Mutations in a minibinder against nitroreductase

Target, nitroreductase: MSTHSRAMTRTGNRIGVWMYRALGGRLSSGSRSVTVLLLTSPGRRTGRPRSTCVRYLKTADGFVVWGTGSGAPHDPDWFKNLRAAPTAQVQIRDRHLRVWPHEVTGPDRDAMWRDVVLAAAPEVAKYATKAGRTIPIAVLVPIDGNSG

Starting minibinder: NDEDDIDVKGLFTEEQKEINLKMGEELLDDYEKNGVKNLSKKQAKTLMKIVKIMIQIIKAMEQGSPKYKKLAKRLKKLLKKLSEWDEELKEMQ

A model of the two together, with the target as the first chain:
Amino acid sequence: MSTHSRAMTRTGNRIGVWMYRALGGRLSSGSRSVTVLLLTSPGRRTGRPRSTCVRYLKTADGFVVWGTGSGAPHDPDWFKNLRAAPTAQVQIRDRHLRVWPHEVTGPDRDAMWRDVVLAAAPEVAKYATKAGRTIPIAVLVPIDGNSG
Amino acid sequence: NDEDDIDVKGLFTEEQKEINLKMGEELLDDYEKNGVKNLSKKQAKTLMKIVKIMIQIIKAMEQGSPKYKKLAKRLKKLLKKLSEWDEELKEMQ
């Protein structure tokens, strides 16, 4: 596994973060074909904030995100960081929220993948096929969101 | 020699390309109408150059054109400015 490839990918991710912040998250509100949030969680090894743009779907339970990793054979680093984090931060449009990440597993993950993710974003199925692994799913639940 | 390689083929994963191209296209379109009010004039100018070069690099790679290599050198120079501005960007929220 190449360390220089990972370093360049982190550099390229910075472009996306800057674009998202420059748009003030308008992409997620101004385009109905793709909704994107800016996810920030502590790096699981360094503790330093790690930000990335990920697609999401809004549900009654929170924001659904998934780790296709463009079909890589391992879960993406941002999902591994999220999995290890007690809380994370998201920006959606002009809102900044703290969230509890809840990974969905087993039959519930399978149902959510089929009925929520693929129903709304059928084009990501190719990445699951390429990856050859079970794609992890998390629901991001707002902390200061209403108990109702 | 294996650290900070300037080879831009690894800049984005395929899913990041899809997201970042869409954001780049929307940002260029929005810039003409509304400007980029979240950034200083200098930051906005630099970001627009980065976005245009990013799109040109991806198109050149899809066409098999070697001119992405010259564009990649320009991009690397501009990306250094982004790392300098990360602290300032936090204050724009």
């Amino acid at each position: 596994m190449s360390t220089h490839s990972r370093a360049m990918t982190r550099t390229g991710n910075r472009i996306g973060v800057w674009m998202y912040r420059a748009l003030g998250g308008r992409l997620s509100s101004g385009s109905r074909s793709v909704t994107v949030l800016l996810l920030t969680s502590p790096g699981r090894r360094t503790g330093r904030p790690r930000s990335t743009c990920v697609r999401y779907l809004k549900t009654a339970d929170g924001f659904v995100v998934w780790g296709t990793g463009s079909g890589a054979p391992h879960d993406p680093d941002w999902f591994k960081n999220l999995r290890a984090a007690p809380t994370a931060q998201v920006q959606i449009r002009d809102r900044h929220l703290r969230v509890w990440p809840h990974e969905v597993t087993g039959p519930d993950r399978d149902a959510m993948w089929r009925d929520v993710v693929l129903a709304a974003a059928p084009e990501v199925a190719k990445y699951a096929t390429k990856a050859g692994r079970t794609i992890p799913i998390a629901v991001l639940v707002p902390i200061d969101g209403n108990s109702g | 020699n294996d650290e900070d390689d300037i080879d831009v083929k690894g800049l984005f994963t395929e899913e990041q390309k899809e997201i970042n191209l869409k954001m780049g296209e929307e940002l260029l379109d929005d810039y003409e109408k509304n400007g980029v009010k979240n950034l200083s004039k200098k930051q906005a100018k630099t970001l627009m150059k980065i976005v245009k070069i990013m799109i040109q690099i991806i198109k050149a790679m899809e066409q098999g054109s070697p001119k992405y290599k010259k564009l990649a050198k320009r991009l690397k120079k501009l990306l250094k400015k982004l790392s300098e501005w990360d602290e300032e960007l936090k204050e724009m929220q």

All structures and binding outcomes here are computational predictions, and none came from an assay.

1. I19T was predicted to weaken binding relative to the starting design, which served as the parent. In the binder's first helix, Ile19 had packed against target Val36 and Arg55, whereas threonine reached only Val36. The smaller, more polar side chain probably covered this patch of target strand less well.

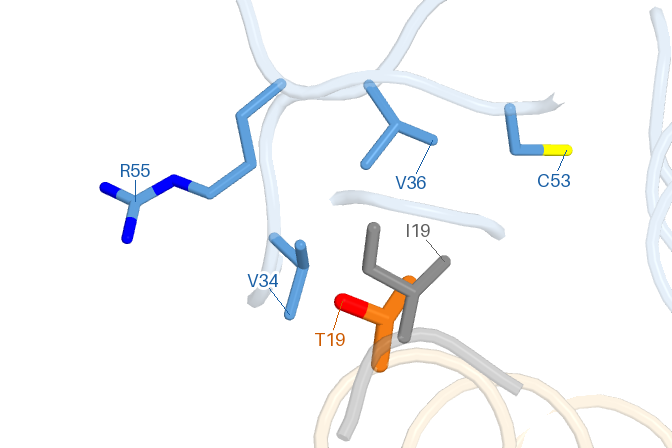
I19T near target Val34, Val36, Cys53 and Arg55, with the old side chain gray, the new one orange and target residues blue. In every panel, a dashed line is a polar contact in that particular model; a bond that most other predictions lack is treated as absent in the text.

2. L11H was predicted to be harmful. Leu11, in the binder's N-terminal loop, had rested on target Met8 and Gly12. Histidine touched target Asn13 instead, the binder moved, and neighboring Gly10 lost a hydrogen bond to target Thr9. A polar ring seemed a poor substitute for leucine against this helix.

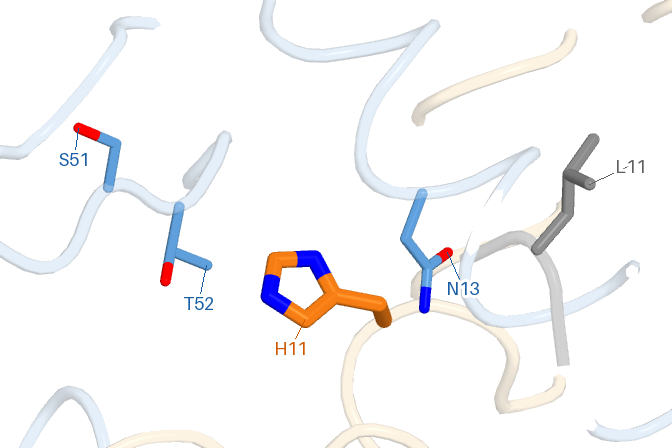
L11H near target Asn13, Ser51 and Thr52, with the old binder overlaid on the new pose.

3. For Q93Y, the prediction was weaker binding. The binder's last residue had only grazed target Arg21, and tyrosine found no lasting partner. The binder shifted, and its Val36 left target Ala22, but the contacts at position 93 did not explain why.

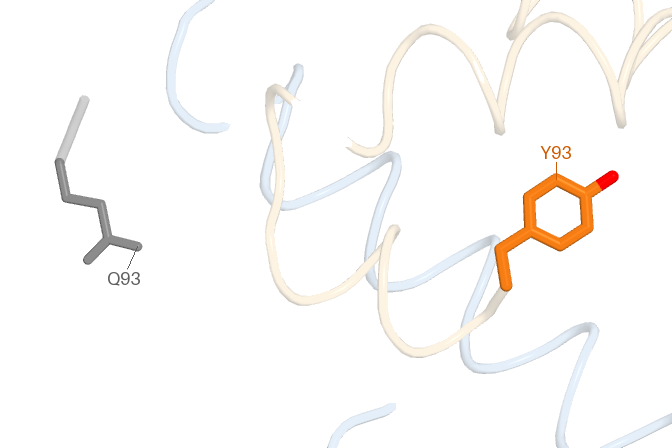
Q93Y with the old binder overlaid on the new pose and no target residue close enough to draw.

4. N20T was predicted to be harmful. Asn20, in the first binder helix, had leaned on target Met19, while threonine kept no consistent contact. The pose changed, and binder Val36 and Leu39 both came off target Ala22. Threonine branches right next to the backbone, which may have been awkward in this helix.

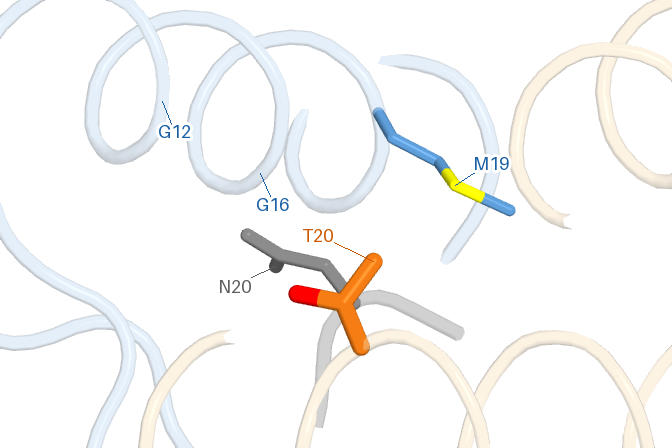
N20T beside target Gly12, Gly16 and Met19.

5. L27K was predicted to weaken binding severely. Leu27, further along the same helix, had nestled among target Met19, Ala22 and Leu23. With lysine, the binder could not be placed reliably, so there were no new contacts to interpret. The likely problem was the cost of burying a charge against a nonpolar surface.

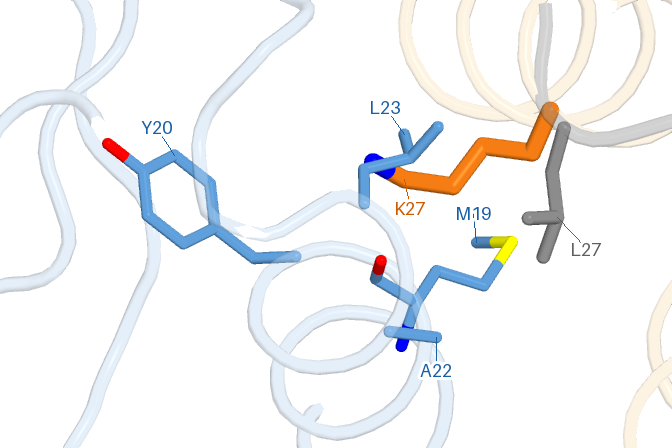
L27K near target Met19, Tyr20, Ala22 and Leu23, with the variant overlaid on the earlier design's pose.

6. L27I was predicted to be harmless, with no gain to justify replacing the parent. Isoleucine kept target Leu23 and traded target Met19 and Ala22 for target Leu27. The binder settled differently, bringing its Leu47 and Met48 onto target Leu23. Together with the lysine result, this suggested that hydrophobic character mattered more here than exact shape.

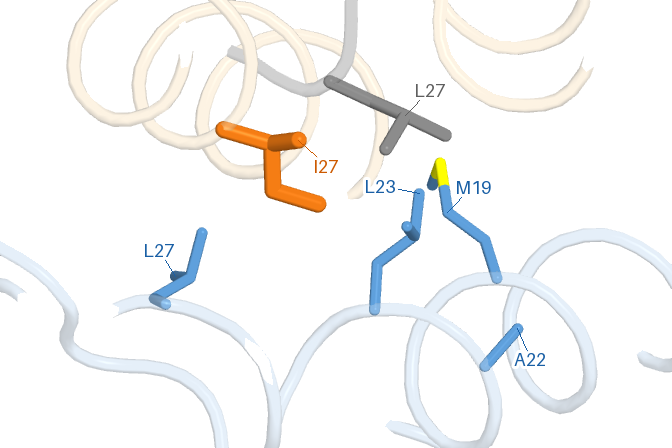
L27I among target Met19, Ala22, Leu23 and Leu27.

7. Weaker binding was predicted for W85L. Trp85, in the third binder helix, had packed against target Trp18, which leucine hardly reached. Binder Leu39 also lost its contact with target Ala22. The broad indole ring was probably needed to enclose the target's equally bulky tryptophan.

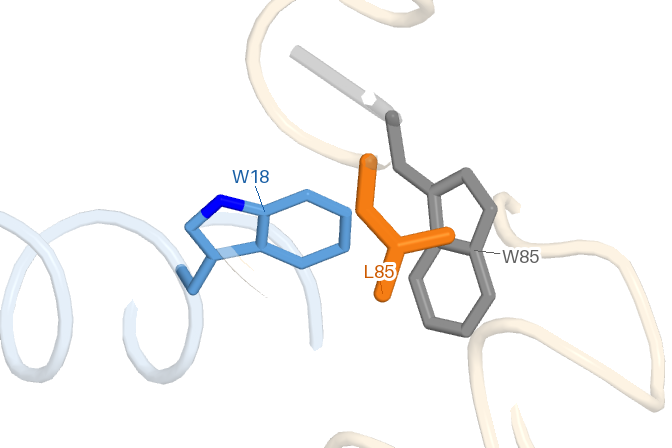
W85L next to target Trp18.

8. L11R was predicted to be harmful. Arginine gave up leucine's packing on target Met8 and Gly12 without finding a stable replacement. As with histidine, the binder moved and its Gly10 lost a hydrogen bond to target Thr9. Both results suggested that a nonpolar side chain helped hold this loop in place.

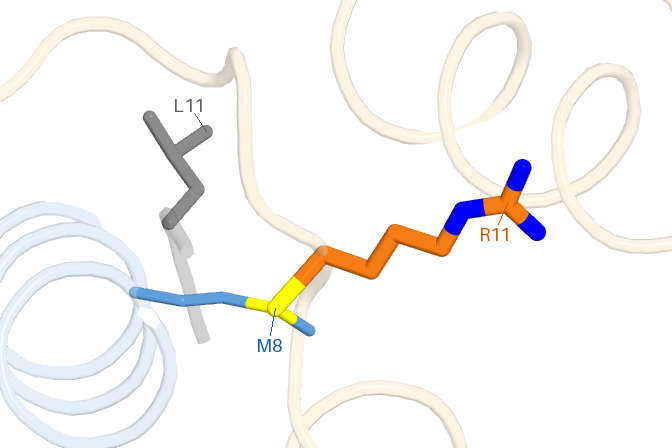
L11R near target Met8, with the old binder overlaid on the new pose.

9. N20V was also predicted to weaken binding. Valine touched target Met19 just as asparagine had, and nothing else changed noticeably, so the contacts did not account for the result. Valine and threonine share a branch at the beta carbon, making a poor fit in the helix one possible explanation for both.

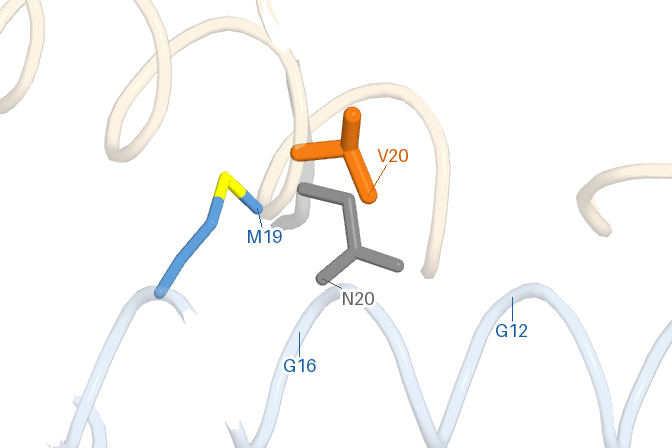
N20V beside target Gly12, Gly16 and Met19.

10. The prediction for E15L was that it would be harmful. Glu15, near the start of the first binder helix, had hydrogen-bonded to target Thr68 and the backbone of Ser70, while packing on target Ser70 and Tyr127. Leucine retained only the bond from its own backbone to Ser70. This polar site apparently called for a side chain able to accept hydrogen bonds.

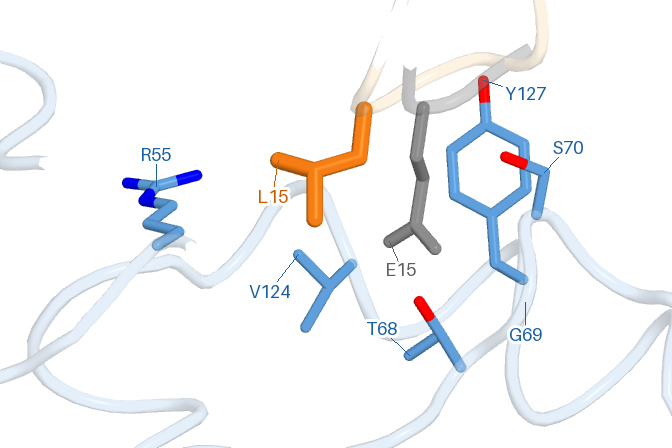
E15L near target Arg55, Thr68, Gly69, Ser70, Val124 and Tyr127.

11. L89V was predicted to weaken binding. Both leucine and valine, in the binder's last helix, touched target Trp18. However, the pose shifted, and binder Asn20 and Leu27 lost target Met19. The shorter side chain may have changed how the binder sat around the tryptophan, although the local contact alone did not show this.

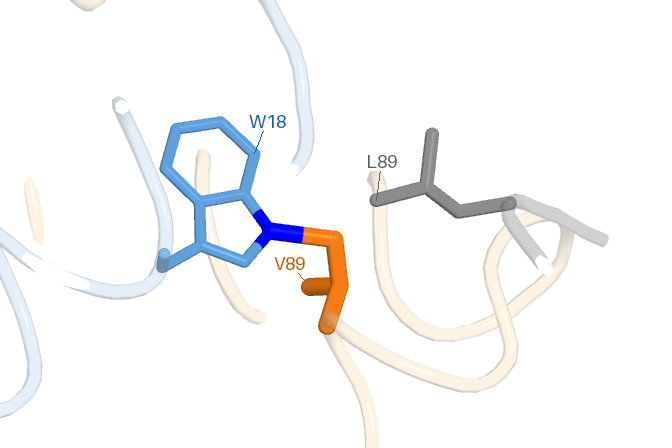
L89V next to target Trp18, with the old binder overlaid on the new pose.

12. K22I was predicted to strengthen binding, and this design became the parent. Lys22, in the first binder helix, had only brushed target Ser31 and Ser33, whereas isoleucine packed on target Val34. Binder Asn20 also gained a hydrogen bond to the backbone of target Gly12. Replacing a flexible, charged side chain with a nonpolar partner for valine plausibly supplied the benefit.

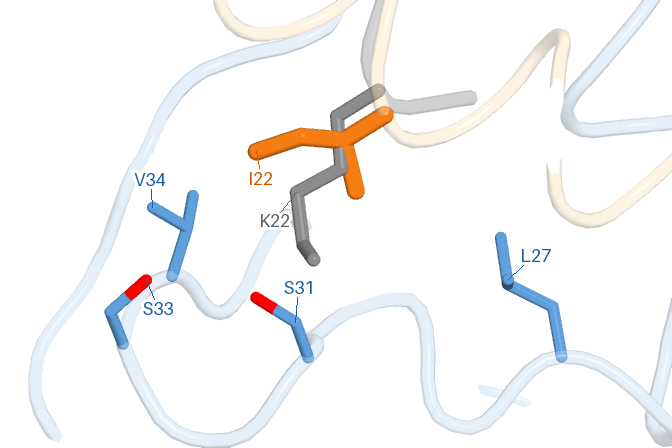
K22I near target Leu27, Ser31, Ser33 and Val34.

13. D7S was predicted to be harmless relative to the K22I parent and was not carried forward. Asp7, in the binder's N-terminal loop, had lain against target His4, while serine made only glancing contact with target Met8. The interaction with histidine appeared to contribute little.

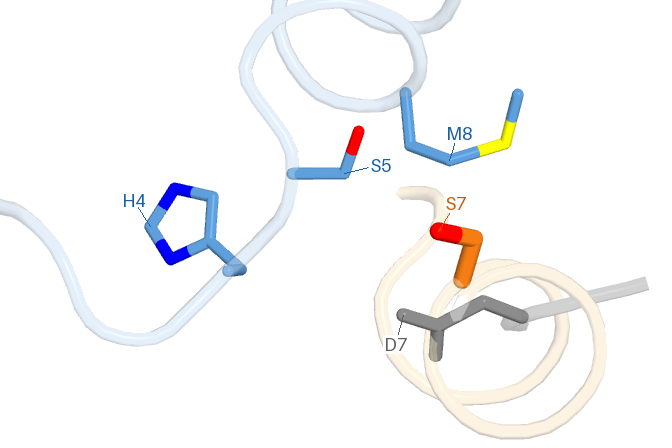
D7S near target His4, Ser5 and Met8.

14. K37M left predicted binding about the same, so the parent stayed. Lys37, in the loop after the first binder helix, had barely met target Arg26. Methionine packed on target Ala22, but binder Glu26 lost its contact with target Leu27. The changes may have offset each other, or both may have been minor.

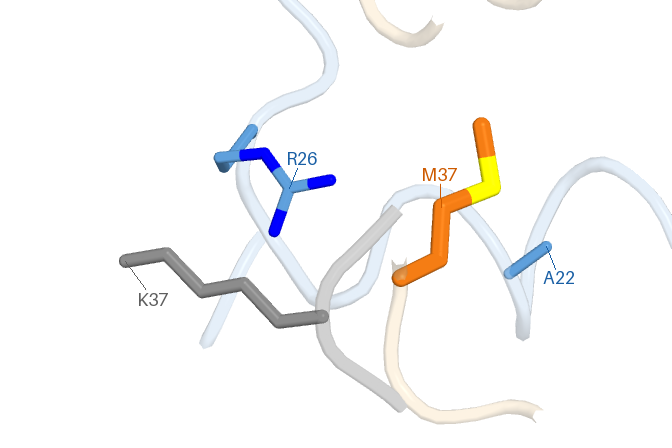
K37M near target Ala22 and Arg26.

15. D7N was predicted to be harmless and was likewise set aside. Like serine, asparagine lost target His4 and only skimmed target Met8. With both neutral replacements tolerated, the negative charge at this binder position looked dispensable.

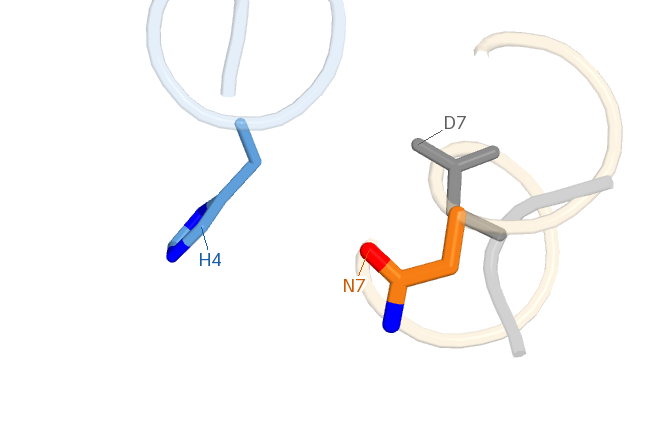
D7N near target His4.

16. Q43E was predicted to be helpful, making K22I+Q43E the parent. Neither glutamine nor glutamate at this position in the second binder helix held a contact with the target. Elsewhere, binder Glu88 gained a salt bridge to target Arg10 and packed on target Arg14, while binder Asn20 lost its new hydrogen bond. Extra negative charge may have suited the arginine-rich target, but no direct contact explained the gain.

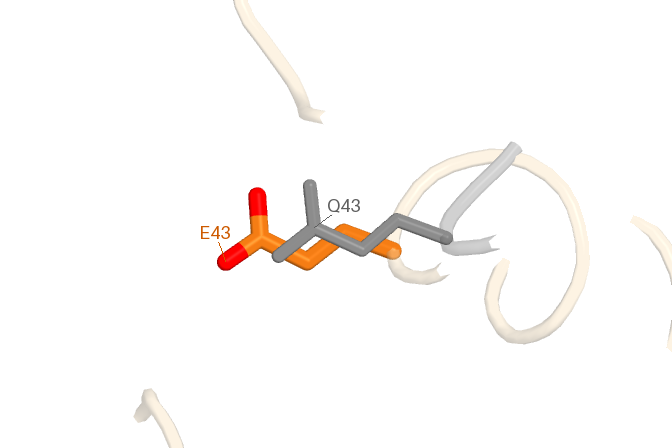
Q43E, with no target residue close enough to draw.

17. D30N was predicted to be harmless, and the parent was retained. Asp30, late in the first binder helix, had formed a salt bridge with target Arg26. Asparagine lost it and scarcely touched target Leu23, while binder Lys37 gained a backbone hydrogen bond with target Ala22. The salt bridge was therefore either worth little or compensated for, so its disappearance in several earlier designs need not have caused their outcomes.

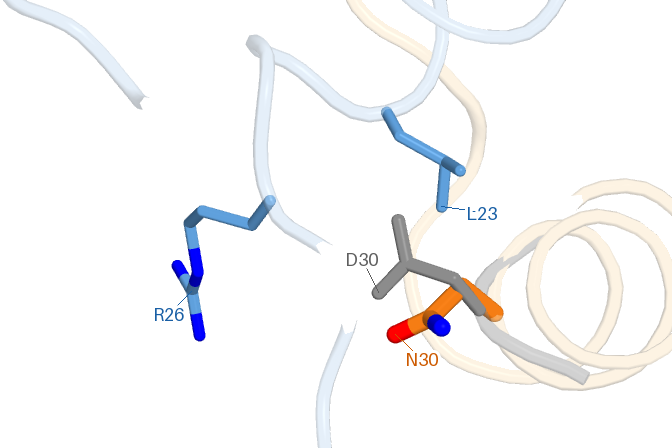
D30N near target Leu23 and Arg26.

18. Stronger binding was predicted for E26L, and the mutation was kept. Glu26, in the first binder helix, had packed on target Leu27 and Ser28 and hydrogen-bonded to that serine. Leucine gave up the bond but extended the packing to target Ser29. Binder Ile22 also reached target Ser33, and binder Glu88 gained a salt bridge to target Arg50. Nonpolar coverage of this target loop seemed to be worth more than the hydrogen bond.

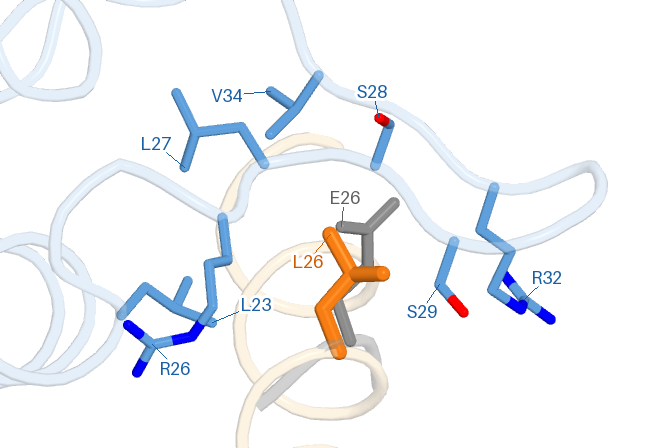
E26L among target Leu23, Arg26, Leu27, Ser28, Ser29, Arg32 and Val34.

The best design overall was K22I+E26L+Q43E. It was predicted to bind far better than the starting design, and its interface was modelled with confidence.

Final minibinder: NDEDDIDVKGLFTEEQKEINLIMGELLLDDYEKNGVKNLSKKEAKTLMKIVKIMIQIIKAMEQGSPKYKKLAKRLKKLLKKLSEWDEELKEMQ

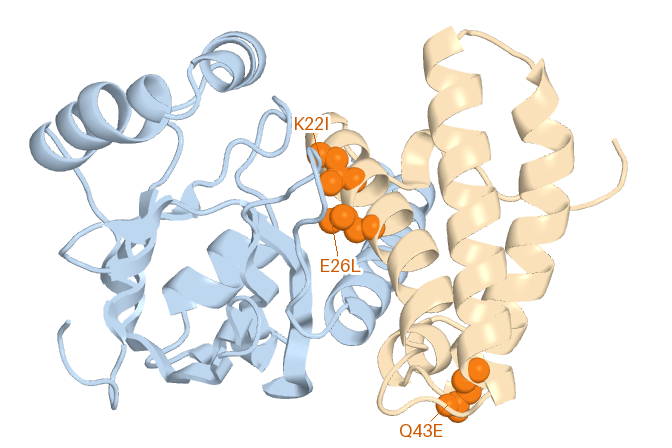
The final complex, with the target pale blue, the binder pale orange and the side chains that differ from the start as orange spheres.

Taken together, the predictions favored hydrophobic coverage of the target helix running from Met8 to Leu23. Binder position 27 needed a nonpolar side chain, leucine or isoleucine, near target Leu23. Binder Leu11 suited target Met8 and Gly12, and the large ring of binder Trp85 suited target Trp18. Beside this core, the predictions favored binder Ile19 against target Val36 and Arg55, binder Ile22 against target Val34, and binder Leu26 along the target loop from Leu27 to Ser29.

Polar side chains had their place too. Binder Glu15 was preferred over leucine for the site around target Thr68 and Ser70. Glutamate was favored at binder position 43, perhaps through overall charge, while the charges at binder positions 7, 30 and 37 could each be removed with little predicted effect.

The predictions argued against lysine at binder position 27 above all. They also disfavored histidine or arginine at 11, smaller side chains at 19, 85 and 89, threonine or valine at 20, and tyrosine at 93. Added hydrophobicity was favored where it extended packing beside the core, and disfavored where it displaced the hydrogen-bond network of binder Glu15.